Redesigning a Minibinder for the Chaperone Modulator CbpM

The starting design is a 63-residue minibinder whose two helices, joined by a loop, lie against the helices of the chaperone modulator CbpM from Alphaproteobacteria.

Target sequence: MMRWTAAQIVAEVGSVTHERLTVMVENGWVSPAIGPEGPAFDVLDKARIRLLCQLSDDLELDDETMPVVLSLLDQLYGLRRELKAIGTAIDRQPESVKADIRSAYKAFLDE

Starting design: MSLEELVYKIVELLLKNDKEVSKMLSGDKDDPFYFMFEKAFVRVAAEAMMKVLREYFKEKENQ

In silico complex, binder last:
Amino acid sequence: MMRWTAAQIVAEVGSVTHERLTVMVENGWVSPAIGPEGPAFDVLDKARIRLLCQLSDDLELDDETMPVVLSLLDQLYGLRRELKAIGTAIDRQPESVKADIRSAYKAFLDE
Amino acid sequence: MSLEELVYKIVELLLKNDKEVSKMLSGDKDDPFYFMFEKAFVRVAAEAMMKVLREYFKEKENQ
Repeated sequence: MMRWTAAQIVAEVGSVTHERLTVMVENGWVSPAIGPEGPAFDVLDKARIRLLCQLSDDLELDDETMPVVLSLLDQLYGLRRELKAIGTAIDRQPESVKADIRSAYKAFLDE
Repeated sequence: MSLEELVYKIVELLLKNDKEVSKMLSGDKDDPFYFMFEKAFVRVAAEAMMKVLREYFKEKENQ
């Protein structure tokens, strides 16, 4: 599994500076593993850093508001994970059952 | 920007980010039942976030 140093994250995620990345880690907004040479970011950490930059730069959320939005986003990720689990359980059913479920749900949405 | 516009942009960023991560970890595999639920997820997520953020911003302005 690929891991990035802080310097590599700054180079690859062009919208983040080293100072900004340090603040993100210090605030607990991203929590990389701690290796012998400092923080080691995985693919999930890199994606979260990109999201944080988009929230800050595109939507201009300040540092006071950011924790509130991040808390809500974490809860929404939990909901999405639950929906994916339900979808996976349905996907394991025979095709006739899946077709019936698909049709019933589509009919409900068309009401 | 209105609160409603802000909330929908946040939810859209969440979806984009989650789809990119899922693609990197699981490959380019679409789950048809997940796709069916996406519209409902967007609506429910936006309604919930708007309720909380409306109260947050109201309280922040009163300080």

Every structure and binding outcome here is computed, not measured.

On the binder's first helix, Leu6, Ile10, Leu13 and Leu14 meet a leucine-rich target surface. The second helix runs from Phe33, beside target Ile90, past Phe41, beside target Leu79, to Lys60, beside target Asp62 and Glu64. Each round alters the template, meaning the best design so far. Residues belong to the binder unless identified as the target's.

Round 1. In terms of predicted binding, Asn17Glu with Asp18Trp is a large step backward from the template. On the first helix, Asn17 hydrogen-bonds to target Tyr77 and the backbone of target Ala47, while Asp18 forms salt bridges with target Arg80 and Lys84. The variant cannot be placed reliably. Glutamate lacks the amide's hydrogen-bond donor and tryptophan may be too bulky, so either replacement could be responsible.

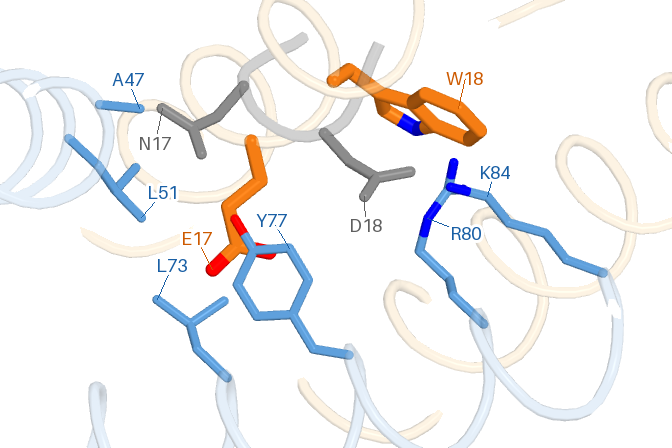
Asn17Glu and Asp18Trp overlaid on the template's pose near target Ala47, Tyr77, Arg80 and Lys84, with old side chains gray, new ones orange and target residues blue. These views use one predicted model apiece and draw its polar contacts as dashes; the text counts only contacts that most of the models share.

Round 2. With Phe33Arg, the design is predicted to rank below the template as a binder. Near the start of the second helix, Phe33 rests against target Gly87, Ile90, Asp91, Lys98 and Ile101. The arginine variant has no dependable modelled position. A flat, nonpolar ring probably fills the space beside the glycine and isoleucines better than a flexible, charged chain.

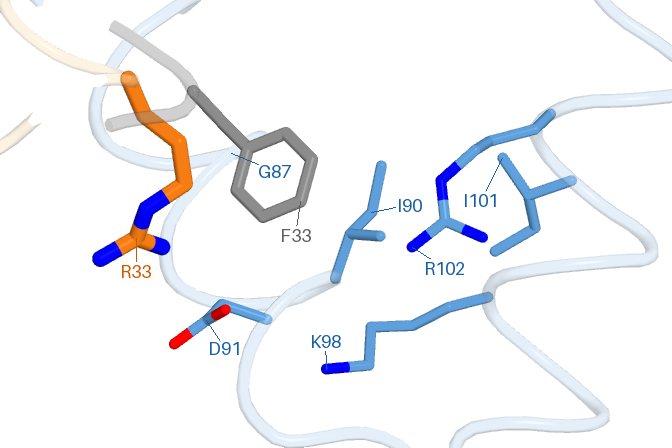
Phe33Arg with target Gly87, Ile90, Asp91 and Ile101.

Round 3. Predicted engagement of the target by the Ile10Glu variant wanes sharply. Ile10, on the first helix, sits among target Leu55, Val69 and Leu73, and the binding arrangement becomes uncertain once it is replaced. Burying a carboxylate there would presumably strip away its water without supplying a compensating charge.

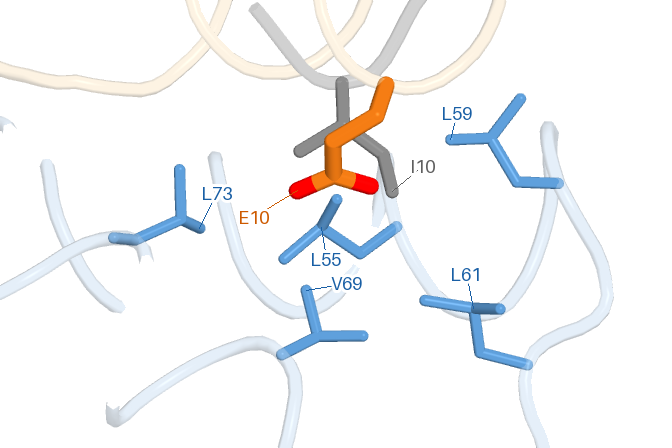
Ile10Glu overlaid on the template's pose near target Leu55, Val69 and Leu73.

Round 4. For modelled binding, Ile10Leu with Leu53Thr is a major setback. Ile10 occupies the nonpolar patch just described, and Leu53, on the second helix, touches target Leu72. No trustworthy complex emerges. Leucine branches differently from isoleucine, while threonine is shorter and more polar than leucine, so the cost could lie in altered shape, lost nonpolar surface or both.

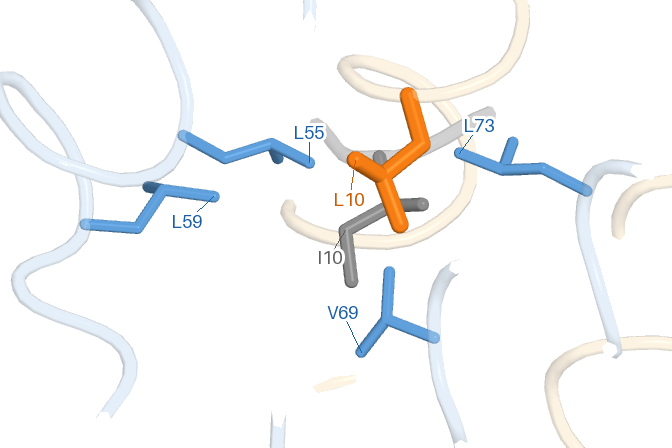
Ile10Leu with target Leu55, Leu59, Val69 and Leu73.

Round 5. With Leu25Ser and Phe41Met, the design is expected to bind far less well than the template. Leu25, late in the first helix, touches target Val43, and Phe41, on the second, nestles among target Leu76, Leu79, Arg80 and Leu83. The variant's contacts are uncertain. Serine offers little hydrophobic surface and methionine lacks the ring's broad face, but their effects cannot be separated.

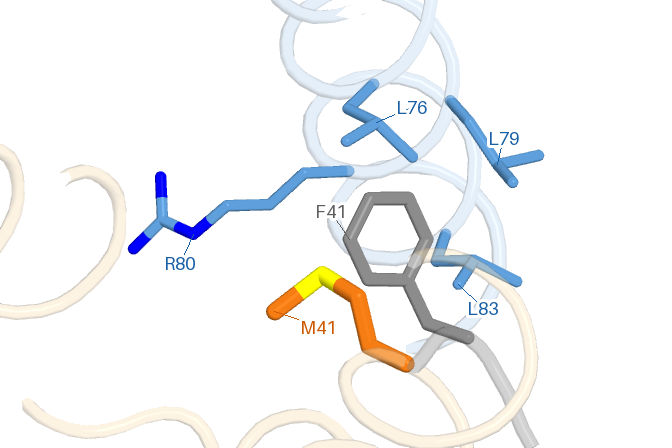
Phe41Met with target Leu76, Leu79, Arg80 and Leu83.

Round 6. With Lys16Phe and Phe41Glu, computed engagement of the target falls steeply. Lys16, on the first helix, only grazes target Gln54, whereas Phe41 lies well within the interface. The variant finds no convincing placement. A charge among the target's leucines is the more plausible cause, although the new phenylalanine may contribute.

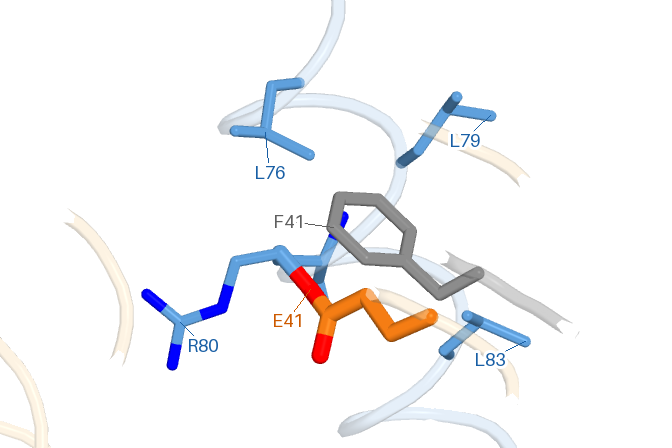
Phe41Glu with target Leu76, Leu79, Arg80 and Leu83.

Round 7. In predicted binding, Leu6Tyr with Phe33Pro is a long step backward. Leu6, early in the first helix, lies against target Leu59 and Leu61, and Phe33 covers the patch around target Ile90. How the variant sits is unclear. Tyrosine may crowd the leucines, while proline removes both an aromatic ring and a backbone hydrogen-bond donor.

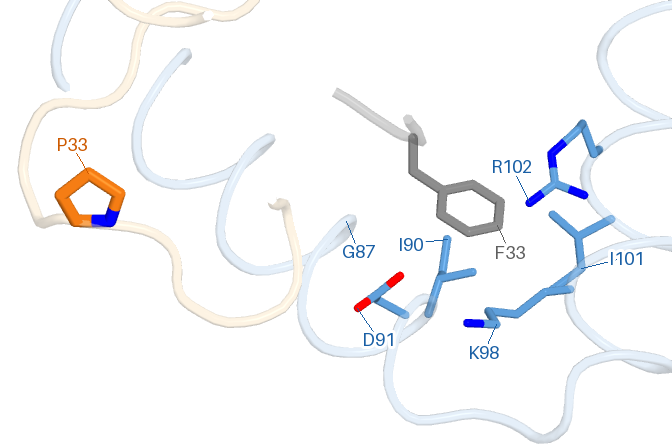
Phe33Pro overlaid on the template's pose near target Gly87, Ile90 and Ile101.

Round 8. With Tyr34Leu, the design is predicted to rank above the template as a binder. Tyr34, on the second helix, hydrogen-bonds to target Arg80 and leans on both it and target Lys84. Leucine gives up the bond, keeps that packing and also reaches target Leu83, suggesting that nonpolar fit matters more here than the hydroxyl. Elsewhere, Asp31 is no longer close to the like charge of target Asp91, and Phe33 loses touch with target Ile101. The replacement is carried forward.

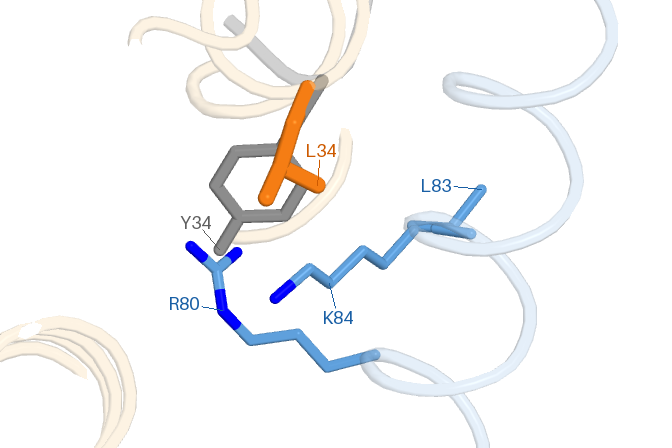
Tyr34Leu with target Arg80, Leu83 and Lys84.

Round 9. Modelled engagement of the target by the Asp31Pro variant intensifies. In the loop, aspartate only brushes target Lys84 and Thr88, whereas proline settles against both and against target Gly87. Asp30 gains a salt bridge to target Lys84, and Asn17 and Leu25 reach target Leu51 and Leu44, respectively, though Phe33 parts from target Asp91. Proline may stiffen the loop while presenting a useful nonpolar ring. It joins Leu34 in the template.

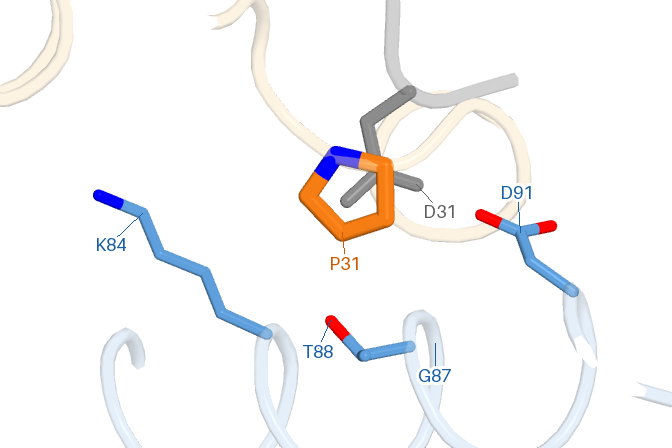
Asp31Pro with target Lys84, Gly87, Thr88 and Asp91.

Round 10. In terms of computed binding, Asp18Ala with Met36Phe is a step backward. Alanine exchanges the salt bridges to target Arg80 and Lys84 for packing against target Leu76 and Tyr77. On the second helix, Phe36 meets target Arg102 and Tyr105, as methionine does. Leu15 and Leu34 lose contact with target Arg80, and Val21 with target Leu44. These scattered shifts do not establish which replacement is costly, and neither is kept.

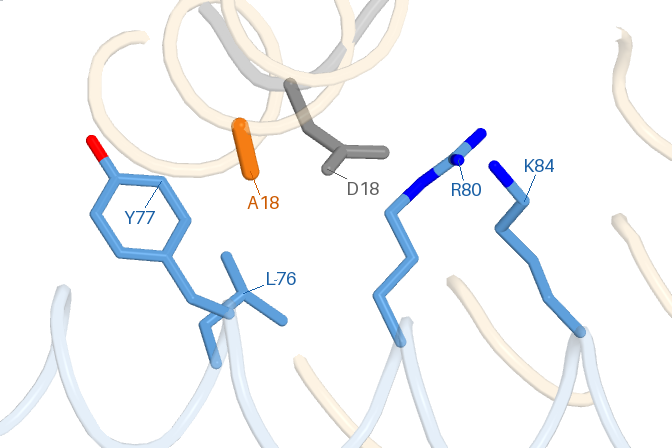
Asp18Ala with target Leu76, Tyr77, Arg80 and Lys84.

Round 11. With Lys9Arg and Lys60Tyr, the design is expected to rank below the template as a binder. Position 9, on the first helix, still touches target Leu59. Late in the second helix, Tyr60 offers a hydrogen bond to target Glu64 in place of salt bridges to target Asp62 and Glu64, and Tyr56 loses its hydrogen bond to target Thr65. Lost charge pairing is a reasonable explanation, though it is not tested alone.

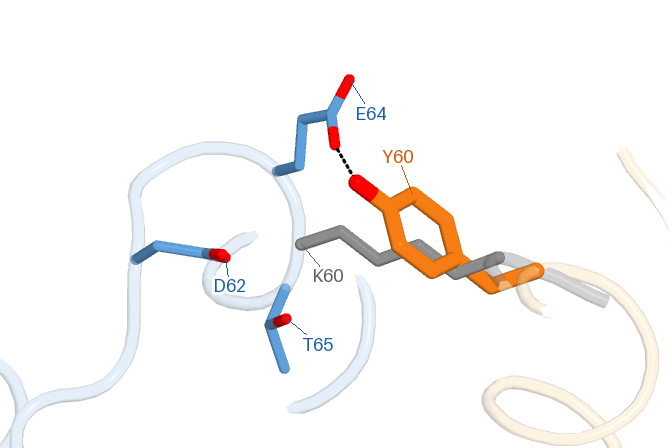
Lys60Tyr with target Asp62, Glu64 and Thr65.

Round 12. Predicted engagement of the target by the Phe57Thr variant wanes. Phe57, toward the end of the second helix, rests on target Thr65, whereas threonine makes no lasting contact. The Tyr56 hydrogen bond to that residue also disappears. Gains elsewhere, including a salt bridge from Asp30 to target Arg80, apparently do not make up for the shorter reach.

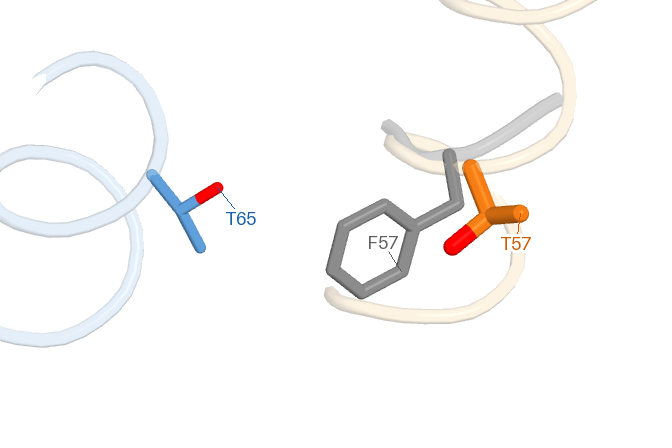
Phe57Thr with target Thr65.

Round 13. For modelled binding, Ala45Leu is a large step backward. Both side chains touch target Leu76 from the middle of the second helix. With leucine, however, Ile10 and Met49 lose target Leu73 and Tyr56 loses its bond to target Thr65, although new polar contacts form with target Tyr77 and Arg80. The larger residue probably acts as a wedge where the helices need to approach closely.

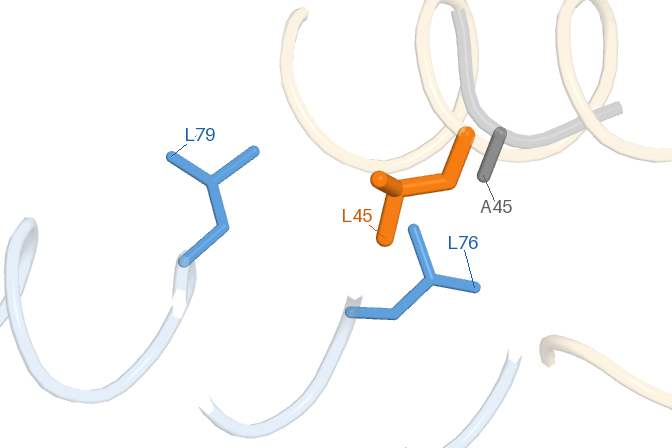
Ala45Leu with target Leu76 and Leu79.

Round 14. With Asn17Ser and Asp18Gly, the design ranks far below the template in predicted binding. Asn17 touches target Leu51 and bonds to target Ala47 and Tyr77, while Asp18 pairs with target Arg80 and Lys84. The variant yields no reliable arrangement. Serine may be too short to preserve the amide's bonds, and glycine may loosen the first helix.

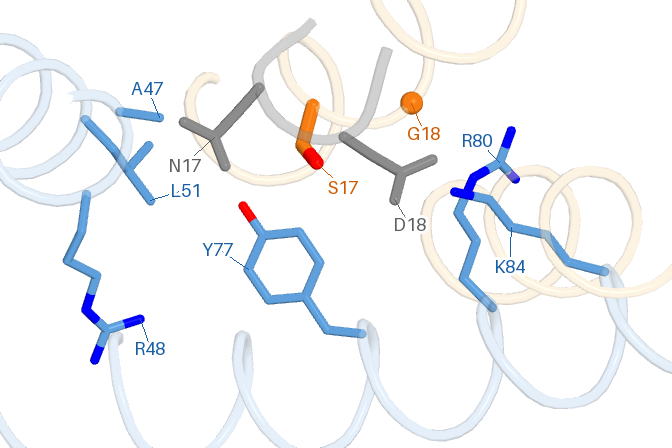
Asn17Ser and Asp18Gly overlaid on the template's pose near target Ala47, Leu51, Tyr77 and Arg80.

Round 15. With Asp18Asn and Pro31Ala, computed engagement of the target drops sharply. Asparagine removes the charge facing target Arg80 and Lys84, and alanine removes the ring lying against target Lys84, Gly87 and Thr88. A more flexible loop could contribute, but the variant's position is too uncertain for contacts to explain so large a loss.

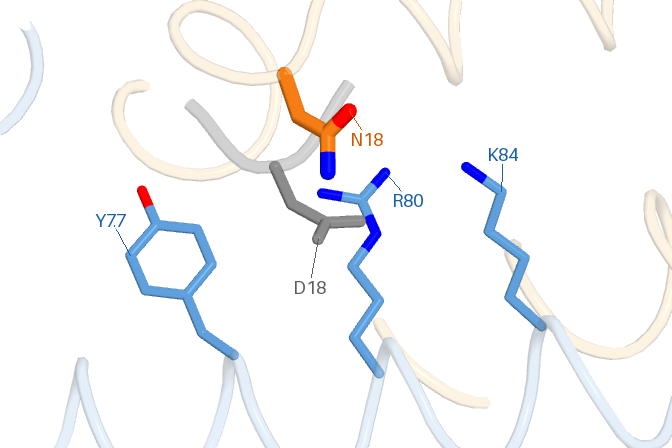
Asp18Asn with target Tyr77, Arg80 and Lys84.

Round 16. In terms of predicted binding, Asp30Asn with Pro32Ala is a severe setback. In the loop, the Asp30 salt bridge to target Lys84 dwindles to a glancing touch. At the start of the second helix, Ala32 forms a backbone hydrogen bond to target Asp91 in place of proline's packing. Asn17 also loses target Leu51, and Tyr56 its bond to target Thr65. Lost charge and lost rigidity are both plausible causes.

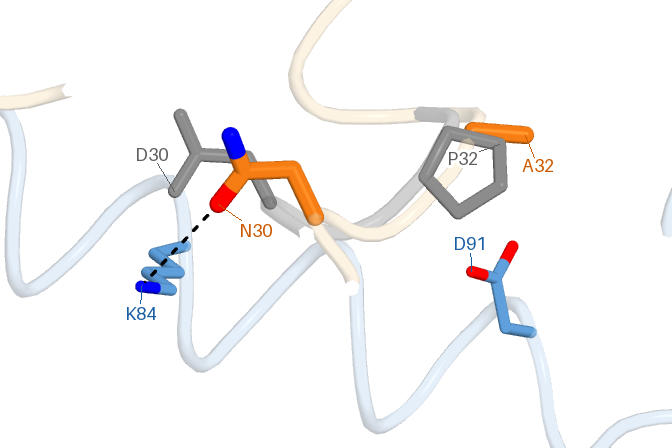
Asp30Asn and Pro32Ala with target Lys84 and Asp91.

Round 17. With Glu38Asn, the design is expected to rank alongside the template as a binder. A salt bridge from the second helix to target Arg80 becomes a hydrogen bond, and Asp18 stops packing against that arginine. A neutral polar partner seems sufficient here, but the template retains Glu38.

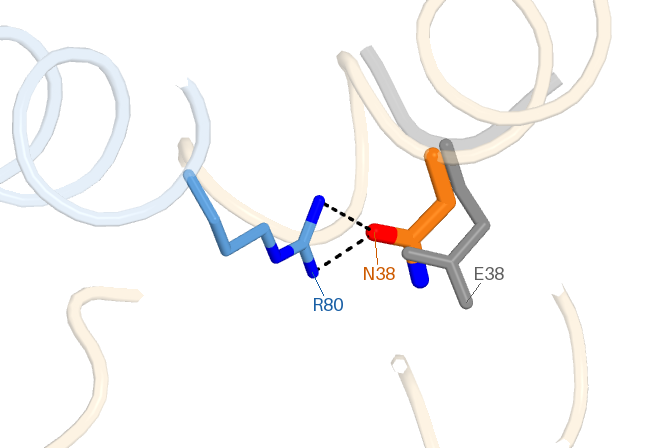
Glu38Asn with target Arg80.

Round 18. Modelled engagement of the target by the Lys19Leu variant persists essentially unchanged. Neither side chain at this first-helix position keeps in contact with the target, which probably explains why trading charge for hydrocarbon matters so little. Lys19 stays.

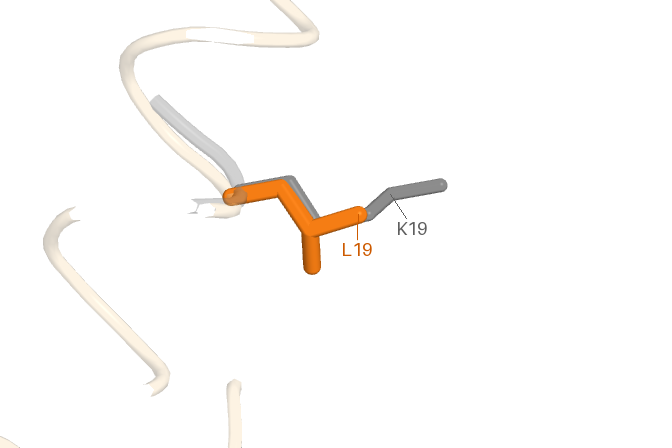
Lys19Leu, with no target residue near enough to be drawn.

Round 19. In terms of predicted binding, Asp18Ala with Leu25Lys is an improvement over the template. Ala18 again trades salt bridges for packing against target Leu76 and Tyr77, while Lys25 preserves leucine's contact with target Leu44, presumably through its hydrocarbon stem. Along the first helix, Ile10 exchanges target Leu55 and Leu73 for target Leu61, and Leu14 exchanges target Leu76 for target Leu51 and Val69. This repacking may underlie the gain. Since Asp18Ala also appears in the setback of round 10, its companion evidently matters, and neither replacement earns sole credit. Both are kept.

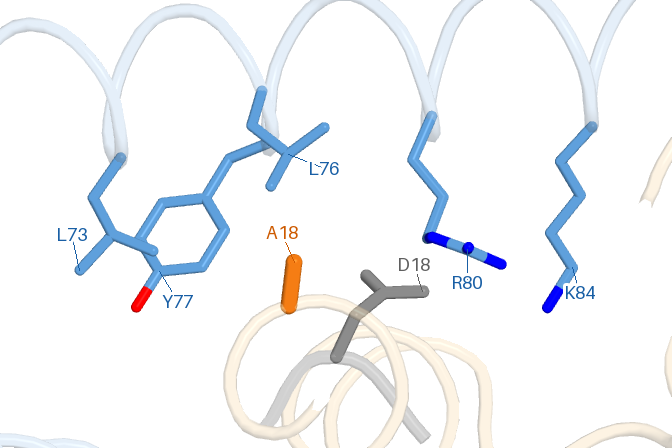
Asp18Ala with target Leu73, Leu76, Tyr77, Arg80 and Lys84.

The best design overall carries Asp18Ala, Leu25Lys, Asp31Pro and Tyr34Leu. It is predicted to bind far better than the starting design, and its interface is modelled with confidence.

Final design: MSLEELVYKIVELLLKNAKEVSKMKSGDKDPPFLFMFEKAFVRVAAEAMMKVLREYFKEKENQ

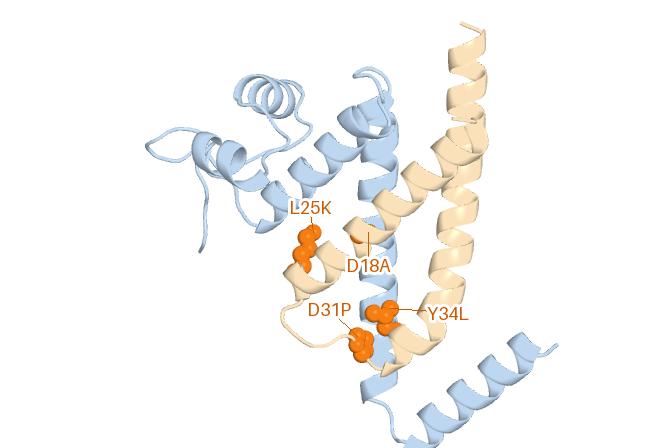
The final complex, with the target pale blue, the binder pale orange and side chains that differ from the start as orange spheres.

Against CbpM, the predictions favor a long, closely fitted nonpolar face. Ile10 and its neighboring leucines carry the first helix's share. On the second helix, the preferred side chains are aromatic at 33 and 57, leucine at 34 and small at 45. Phe41 also appears important among the target's leucines, although it is only ever replaced as part of a pair. The loop does best with proline at 31, and the paired results support keeping Asp30 and Pro32 beside it.

Polar contacts appear to differ in value. With the same caution about pairs, the predictions favor an amide at 17 facing target Tyr77 and a positive charge at 60 facing target Asp62 and Glu64. The salt bridge at 38 can become a hydrogen bond, those at 18 can give way to alanine when accompanied by Lys25, and position 19 tolerates leucine. The changes to avoid are charges in the nonpolar sites at 10, 33 and probably 41, extra bulk at 45, a short polar residue at 57, and replacements likely to loosen the loop.